# A nanobody on a putative pre-16S rRNA nuclease, edit by edit

The target is a putative pre-16S rRNA nuclease from Planctomycetota, and the sequence shown may be one domain of it. Enzymes of this family help to trim ribosomal RNA precursors into their mature form.

Target sequence: MRYLGIDLGSKRIGLALGDAKGLVTPLKVLTAGASMERNAHLVLEVADEYGADEIVIGLPLNMDDTEGPQARPSRQLAEAIHQLGGPPVHLHDERLSSHAADARLRERDLTRGQKKTRQDALAAQCILQSFVEHKNESTT

The binder is a nanobody of 112 residues, which serves as the first baseline.

Starting nanobody: EVQLVESGGGLVQAGGSLRLSCVASGISYNLYSMAWYRQPPGNERDWVATILIRTTYYADSVKGRFTVSRDNAKNTLYLQMNSLEPEDTATYYCWDPLGDIWGQGTLVTVSS

Residues are numbered sequentially along each chain, not by an antibody scheme. The site on the target is mostly helical. One stretch runs from Glu37 through Arg38, His41, Leu42, Leu44, Glu45, Asp48 and Glu49 to Tyr50, with Gly51 in the loop after it. Beside it lie Gln83 and Leu84, followed by the loop residues Gly85, Gly86 and Pro87. Acidic side chains are plentiful here, while Arg38 offers a positive charge and the leucines offer greasy surface.

Every structure and every ranking below is a computer prediction; nothing here has been measured in an assay. Each mutant is compared with the baseline, the best-ranked design so far, and replaces it only if it ranks better.

## Ser33Asp with Asp100Leu

What happens when Ser33 in CDR1 gains an acid while Asp100 in CDR3 gives one up for a leucine? The double mutant is expected to reduce affinity by a large margin, so the baseline stays. In the baseline, the binder's Ser33 packs against the target's Glu45, and its Asp100 packs against the target's Arg38 and forms a salt bridge with it. The mutant has no pose reliable enough to show what replaces these contacts. A likely reason is charge: one edit sets an acid near an acid, and the other removes an acid from beside a base. The pair cannot say which edit matters more.

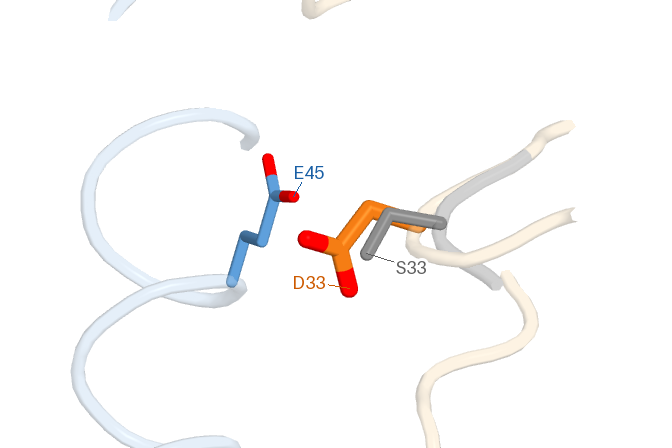
Ser33Asp laid onto the earlier design's pose, with the old side chain in gray, the new one in orange and the target's Glu45 in blue. Here and below, any dashes link polar atoms that lie close in one sampled model; a bond that most other predictions lack is treated as absent in the text.

## Pro97Met

Can methionine, longer and more flexible, stand in for Pro97 in CDR3? The modelled interface deteriorates severely, and the edit is dropped. Pro97 uses its backbone to hydrogen-bond to the target's Arg38 and packs against the target's His41. With methionine, neither contact can be confirmed, because the prediction gives no trustworthy placement. Proline's ring restrains the chain and methionine does not, which may matter where the backbone itself makes a contact.

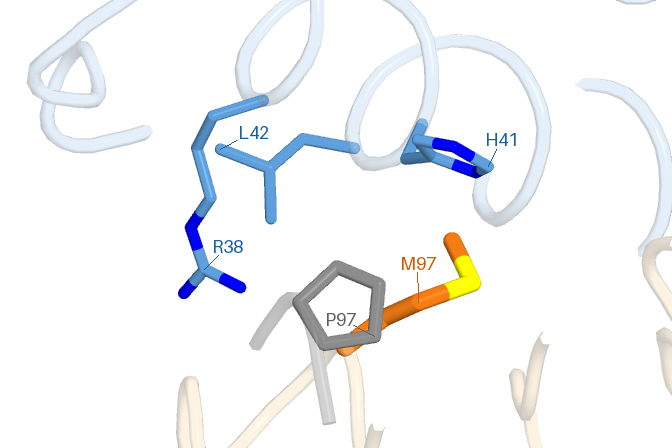
Pro97Met, with the target's Arg38, His41 and Leu42.

## Thr55Val

Threonine and valine are nearly the same size, but only threonine carries a hydroxyl. Does the swap matter at position 55 in CDR2? The mutant ranks worse, a plain drop rather than a collapse, and the baseline holds. Thr55 makes two kinds of hydrogen bond to the target's Asp48, one from its backbone and one from its side chain. Valine's side chain cannot hydrogen-bond, so a greasy group probably suits this spot beside an acid poorly. The mutant's own contacts remain uncertain.

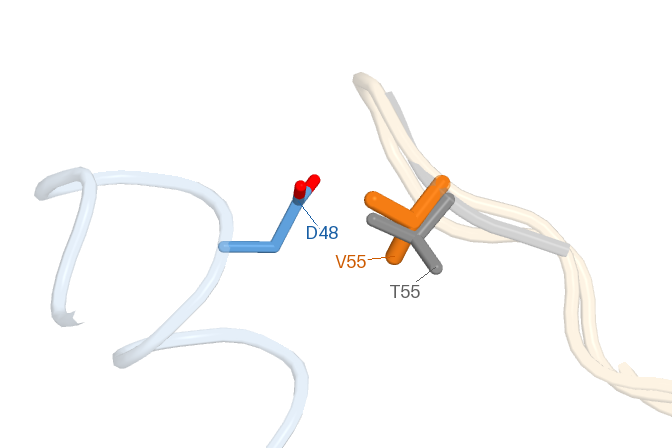
Thr55Val, with the target's Asp48.

## Thr50Tyr

What if Thr50, also in CDR2, becomes a large aromatic tyrosine? This mutant is expected to reduce affinity drastically, and it is not kept. Thr50 hydrogen-bonds to the target's His41 and packs against it. Tyrosine also has a hydroxyl, so polarity alone does not account for the result; its much greater bulk may simply not fit where threonine sits. That remains an inference, since the mutant's pose is unresolved.

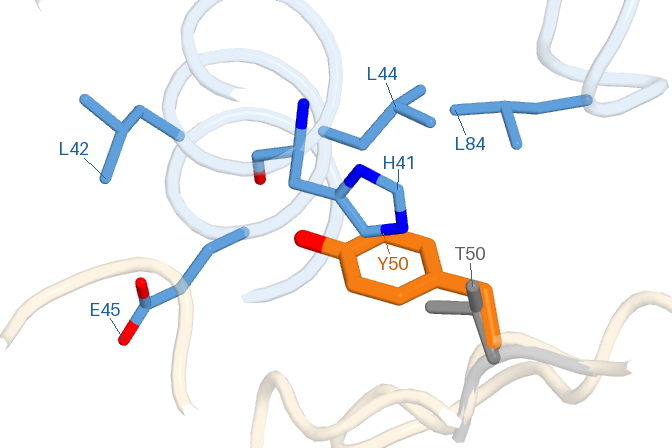
Thr50Tyr laid onto the earlier design's pose, with the target's His41, Leu42, Leu44, Glu45 and Leu84.

## Thr50Ala with Leu52Asp

Suppose position 50 shrinks to alanine while its CDR2 neighbour Leu52 turns acidic. Is that easier to accept? The double mutant ranks far worse, and the baseline is unchanged. Thr50 brings its hydrogen bond and packing to the target's His41, while Leu52 packs against the target's Leu44 and Asp48. Alanine cannot supply a side-chain hydrogen bond, and an aspartate at 52 would bring a negative charge towards Asp48, so either edit could plausibly hurt. Because they arrive together and no dependable pose emerges, the blame cannot be divided.

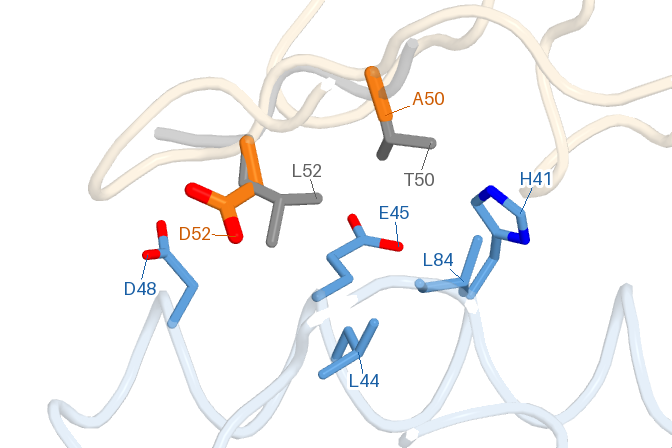
Leu52Asp and Thr50Ala laid onto the earlier design's pose, with the target's His41, Leu44, Glu45, Asp48 and Leu84.

## Arg54Met with Pro97Ala

How does the nanobody fare when Arg54 in CDR2 loses its charge to methionine and Pro97 in CDR3 is cut back to alanine? The modelled interface deteriorates heavily, and neither edit is carried forward. Arg54 is busy at the target's Asp48: its backbone hydrogen-bonds to that residue, its side chain hydrogen-bonds to Asp48's backbone, and it packs there too. Pro97 contributes its backbone bond to the target's Arg38 and its packing on His41. Methionine keeps some length but lacks arginine's charge, which may count beside an acid. The share owed to Pro97Ala stays open, and the mutant's placement is unclear.

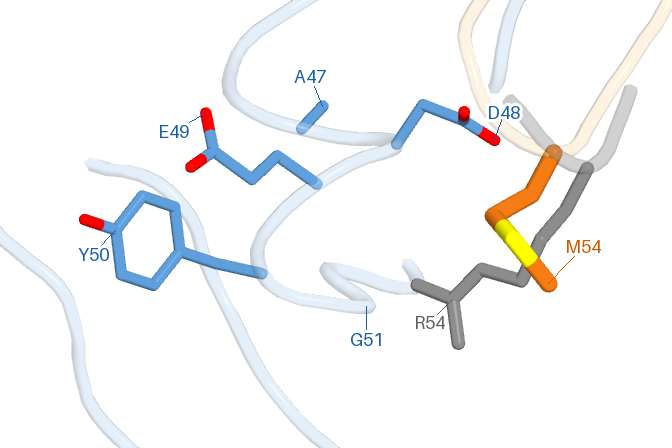
Arg54Met, with the target's Ala47, Asp48, Glu49, Tyr50 and Gly51.

## Tyr32Thr with Ser33Ala

Two neighbours in CDR1 now get smaller: Tyr32 becomes threonine and Ser33 becomes alanine. Is anything lost? On the contrary, the mutant ranks better, and both edits enter the baseline. Tyr32 has no steady contact with the target to lose, and Thr32 lightly touches the target's Glu45. Ala33 packs against Glu45 just as Ser33 did. Perhaps less bulk suits this edge of the site, but the contacts change too little to prove it, and the gain belongs to the pair.

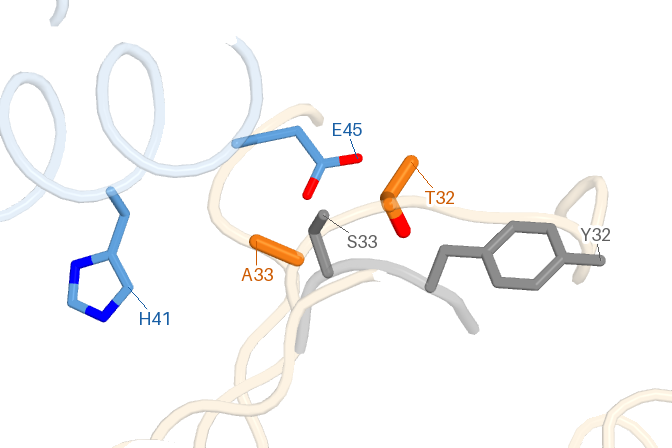
Ser33Ala and Tyr32Thr, with the target's His41 and Glu45.

## Gly99Thr

Does a side chain help at position 99 in CDR3, where glycine has none? The modelled interface improves, and Thr99 joins the baseline. The contacts do not explain why. Position 99 only grazes the target's Arg38 before and after the edit, and the neighbouring Leu98 even loses its packing on the target's Leu42. The benefit is best recorded as a prediction without a visible cause.

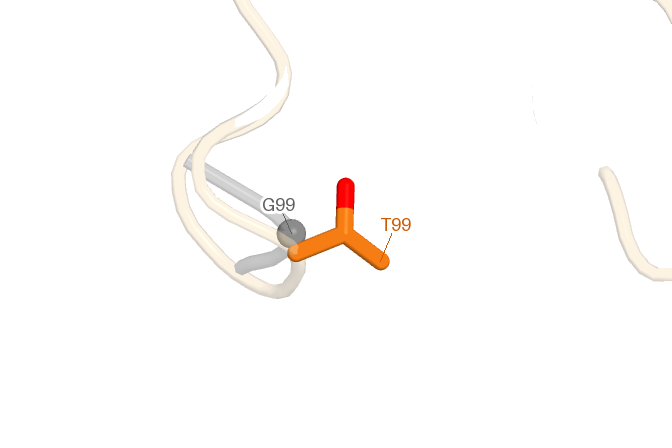
Gly99Thr, where no target residue is close enough to be drawn.

## Leu98Arg

What if the greasy Leu98 in CDR3 becomes a long, positively charged arginine? The edit is expected to enhance affinity, and Arg98 becomes part of the baseline. Leu98 has been holding the target's Arg38 through a backbone hydrogen bond. Arg98 keeps that bond and adds packing against the target's Glu45. Opposite charges probably favour the new neighbour, although the model shows packing there rather than a salt bridge.

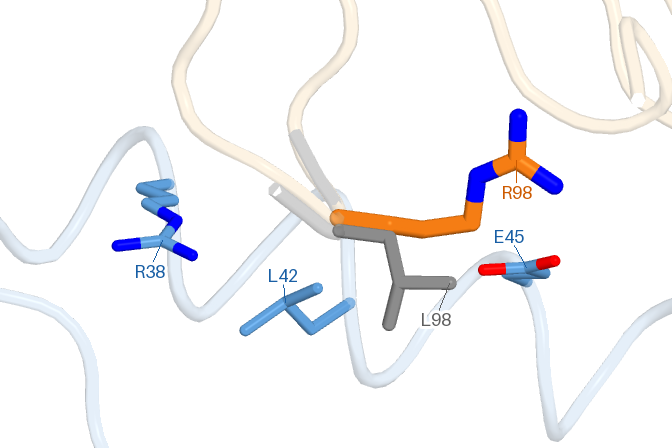
Leu98Arg, with the target's Arg38, Leu42 and Glu45.

## Thr55Lys

Position 55 in CDR2 comes up again, this time with a long, charged lysine. Does it behave like valine? It does not: the mutant ranks about level with the baseline, which therefore stays as it is. Lys55 keeps the backbone hydrogen bond to the target's Asp48 but not the side-chain one. Its positive charge near that acid may make up for the loss, something valine cannot offer.

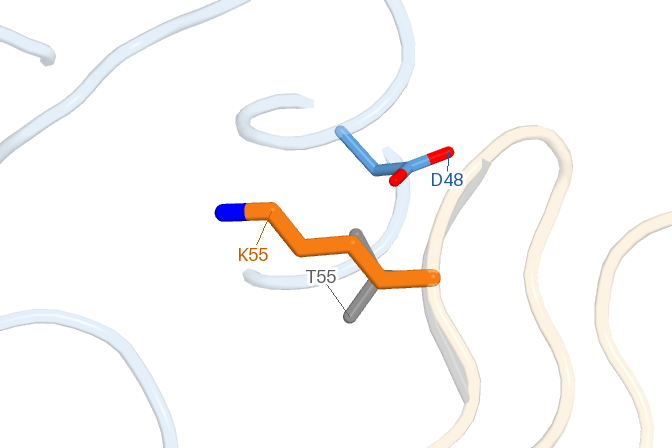
Thr55Lys, with the target's Asp48.

## Tyr57Phe

Tyrosine and phenylalanine differ by a single hydroxyl. Is that group needed at position 57 in CDR2? The mutant ranks worse, and Tyr57 remains. Yet the contacts look fuller, not poorer. Phe57 still packs against the target's Gly85 and Gly86 and adds Leu84, while the binder's Thr32 gains a hydrogen bond to the target's Glu45. Losing a polar group may carry a cost that these contacts do not show, but they offer no explanation themselves.

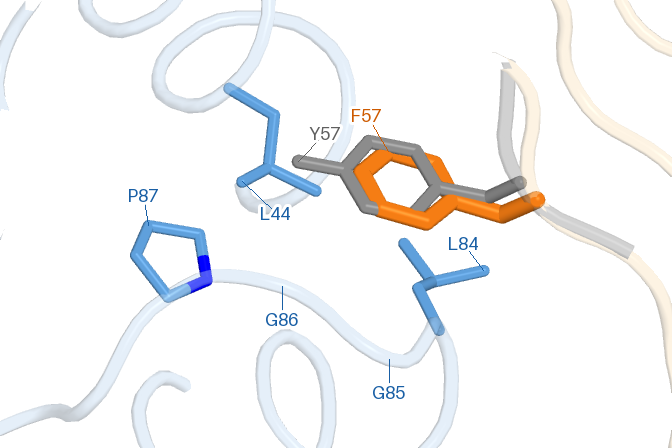
Tyr57Phe, with the target's Leu44, Leu84, Gly85, Gly86 and Pro87.

## Arg54Gly

What does Arg54 in CDR2 contribute beyond its backbone? Replacing it with glycine removes the whole side chain, and the modelled interface deteriorates dramatically; the baseline keeps its arginine. There, the side chain hydrogen-bonds to the backbone of both Asp48 and Glu49 on the target and packs against Asp48, while Arg54's own backbone also bonds to Asp48. Glycine has no side chain to do any of this, and no confident pose shows whether the backbone bond survives. Here the edit stands alone, so the loss can be assigned to position 54.

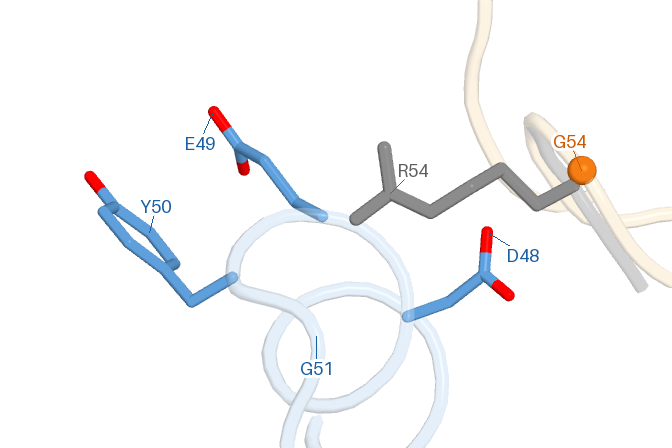
Arg54Gly laid onto the earlier design's pose, with the target's Asp48, Glu49, Tyr50 and Gly51.

## Thr32Ser

Thr32 in CDR1 is small and polar. Would serine, smaller by one methyl group, do as well? Affinity is predicted to be practically unchanged, and the baseline keeps threonine. Ser32 brushes the target's Glu45 much as Thr32 does. Elsewhere, the binder's Ile53 no longer packs against the target's Glu49, with little apparent effect on the ranking. The two side chains are probably alike enough to be interchangeable here.

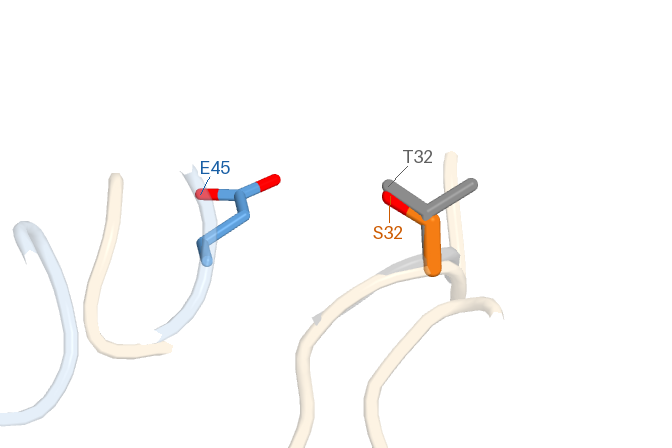
Thr32Ser, with the target's Glu45.

## Ile53Arg

With Asp48 and Glu49 of the target close by, does an arginine at position 53 in CDR2 beat isoleucine? The two rank about the same, so Ile53 stays. Arg53 retains the backbone hydrogen bond to Asp48 but loses isoleucine's packing on Glu49, and the neighbouring Arg54 gives up its side-chain bond to Asp48's backbone. A favourable charge may be offsetting those losses, though no new contact shows it.

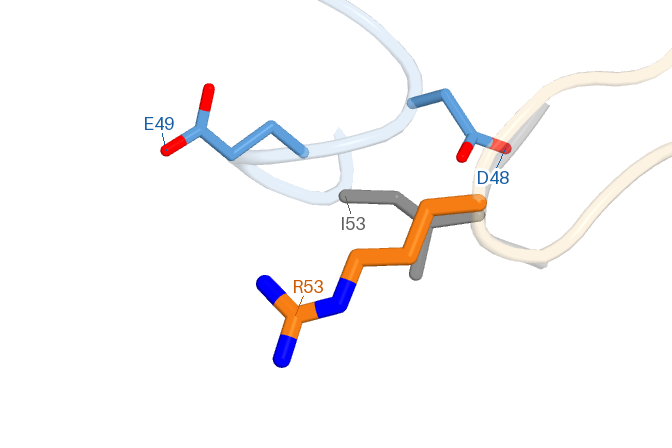
Ile53Arg, with the target's Asp48 and Glu49.

## Leu52Asn

Leu52 in CDR2 sits among both greasy and acidic target residues. Can a polar but uncharged asparagine take its place? It ranks on a par with the baseline, which is left unchanged. Leu52 packs against the target's Leu44, Glu45 and Asp48, while Asn52 keeps only Asp48. Around it, the binder's Tyr37 gains a hydrogen bond to the target's His41 as Thr50 loses its own. This exchange may help to balance the lost packing.

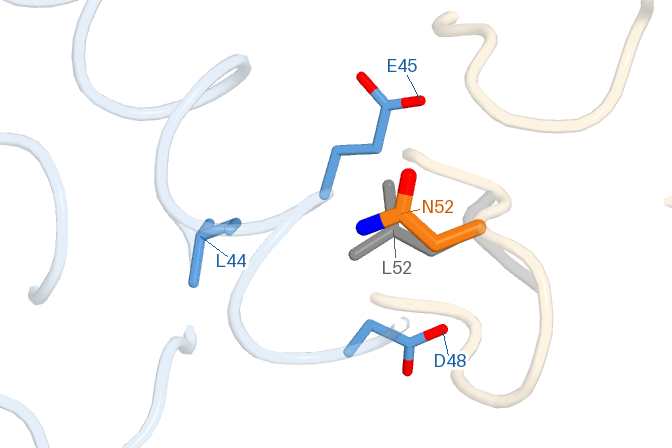
Leu52Asn, with the target's Leu44, Glu45 and Asp48.

## Asp100Ile

Asp100 in CDR3 has been replaced before, but only alongside another edit. What does a greasy isoleucine do there by itself? The mutant is expected to reduce affinity very strongly, and Asp100 is retained. In the current baseline it packs against the target's Arg38, though the earlier salt bridge no longer appears. Isoleucine lacks the negative charge that suits a basic neighbour, which is the likeliest reason for the fall. The mutant's pose is too uncertain to say more.

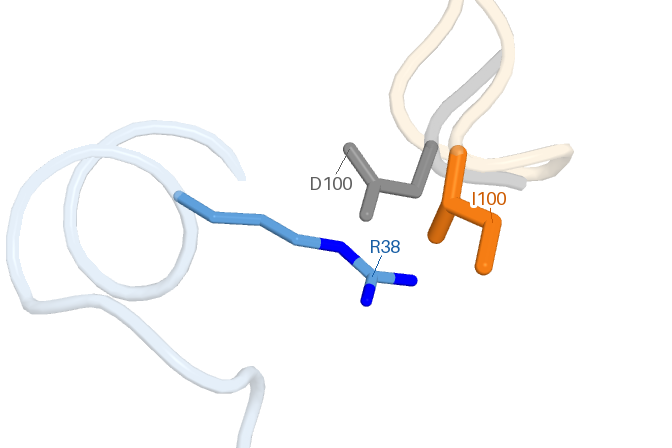
Asp100Ile laid onto the earlier design's pose, with the target's Arg38.

## The best-ranked design

The best design overall is the baseline that took shape with Leu98Arg. It carries Tyr32Thr, Ser33Ala, Gly99Thr and Leu98Arg, and is predicted to bind far better than the starting nanobody.

Final nanobody: EVQLVESGGGLVQAGGSLRLSCVASGISYNLTAMAWYRQPPGNERDWVATILIRTTYYADSVKGRFTVSRDNAKNTLYLQMNSLEPEDTATYYCWDPRTDIWGQGTLVTVSS

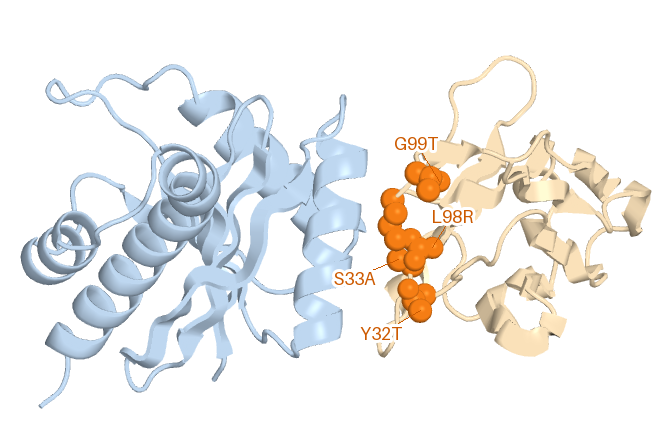
The whole final complex, with the target in pale blue, the binder in pale orange and the side chains that differ from the start as orange spheres.

## What this target wants from a binder

The predictions favor a binder that matches charge along the helix and keeps its close-fitting positions intact. Position 54 should be arginine, whose side chain reaches the backbone at Asp48 and Glu49; glycine alone is very costly, and methionine fails in a pair. Position 100 should stay acidic opposite the target's Arg38, since isoleucine alone fares very badly and leucine does so in a pair. At position 98, arginine beside Glu45 is preferred to leucine.

Other positions depend on shape or polarity. Position 97 favors proline: methionine fails alone, and alanine fails alongside Arg54Met. Position 50 favors threonine by His41, as tyrosine appears too large, while alanine has been tried only with Leu52Asp. Position 55 accepts threonine or lysine near Asp48, but not valine without a cost. Position 57 prefers tyrosine to phenylalanine, for reasons the contacts leave unclear.

There is more freedom at position 52, where leucine and asparagine rank alike, and at position 53, where isoleucine and arginine do. In CDR1, small residues at 32 and 33 look favorable, though their gain was seen only as a pair. Threonine at 99 helps without a visible reason.

The main things to avoid are greasy replacements beside the target's charged residues, bulk at position 50 and, more tentatively, new acids facing Glu45 or Asp48, which were tested only in pairs. Tyr37, Trp47 and Trp95 also contact the target, but none has been varied, so their importance remains an open question.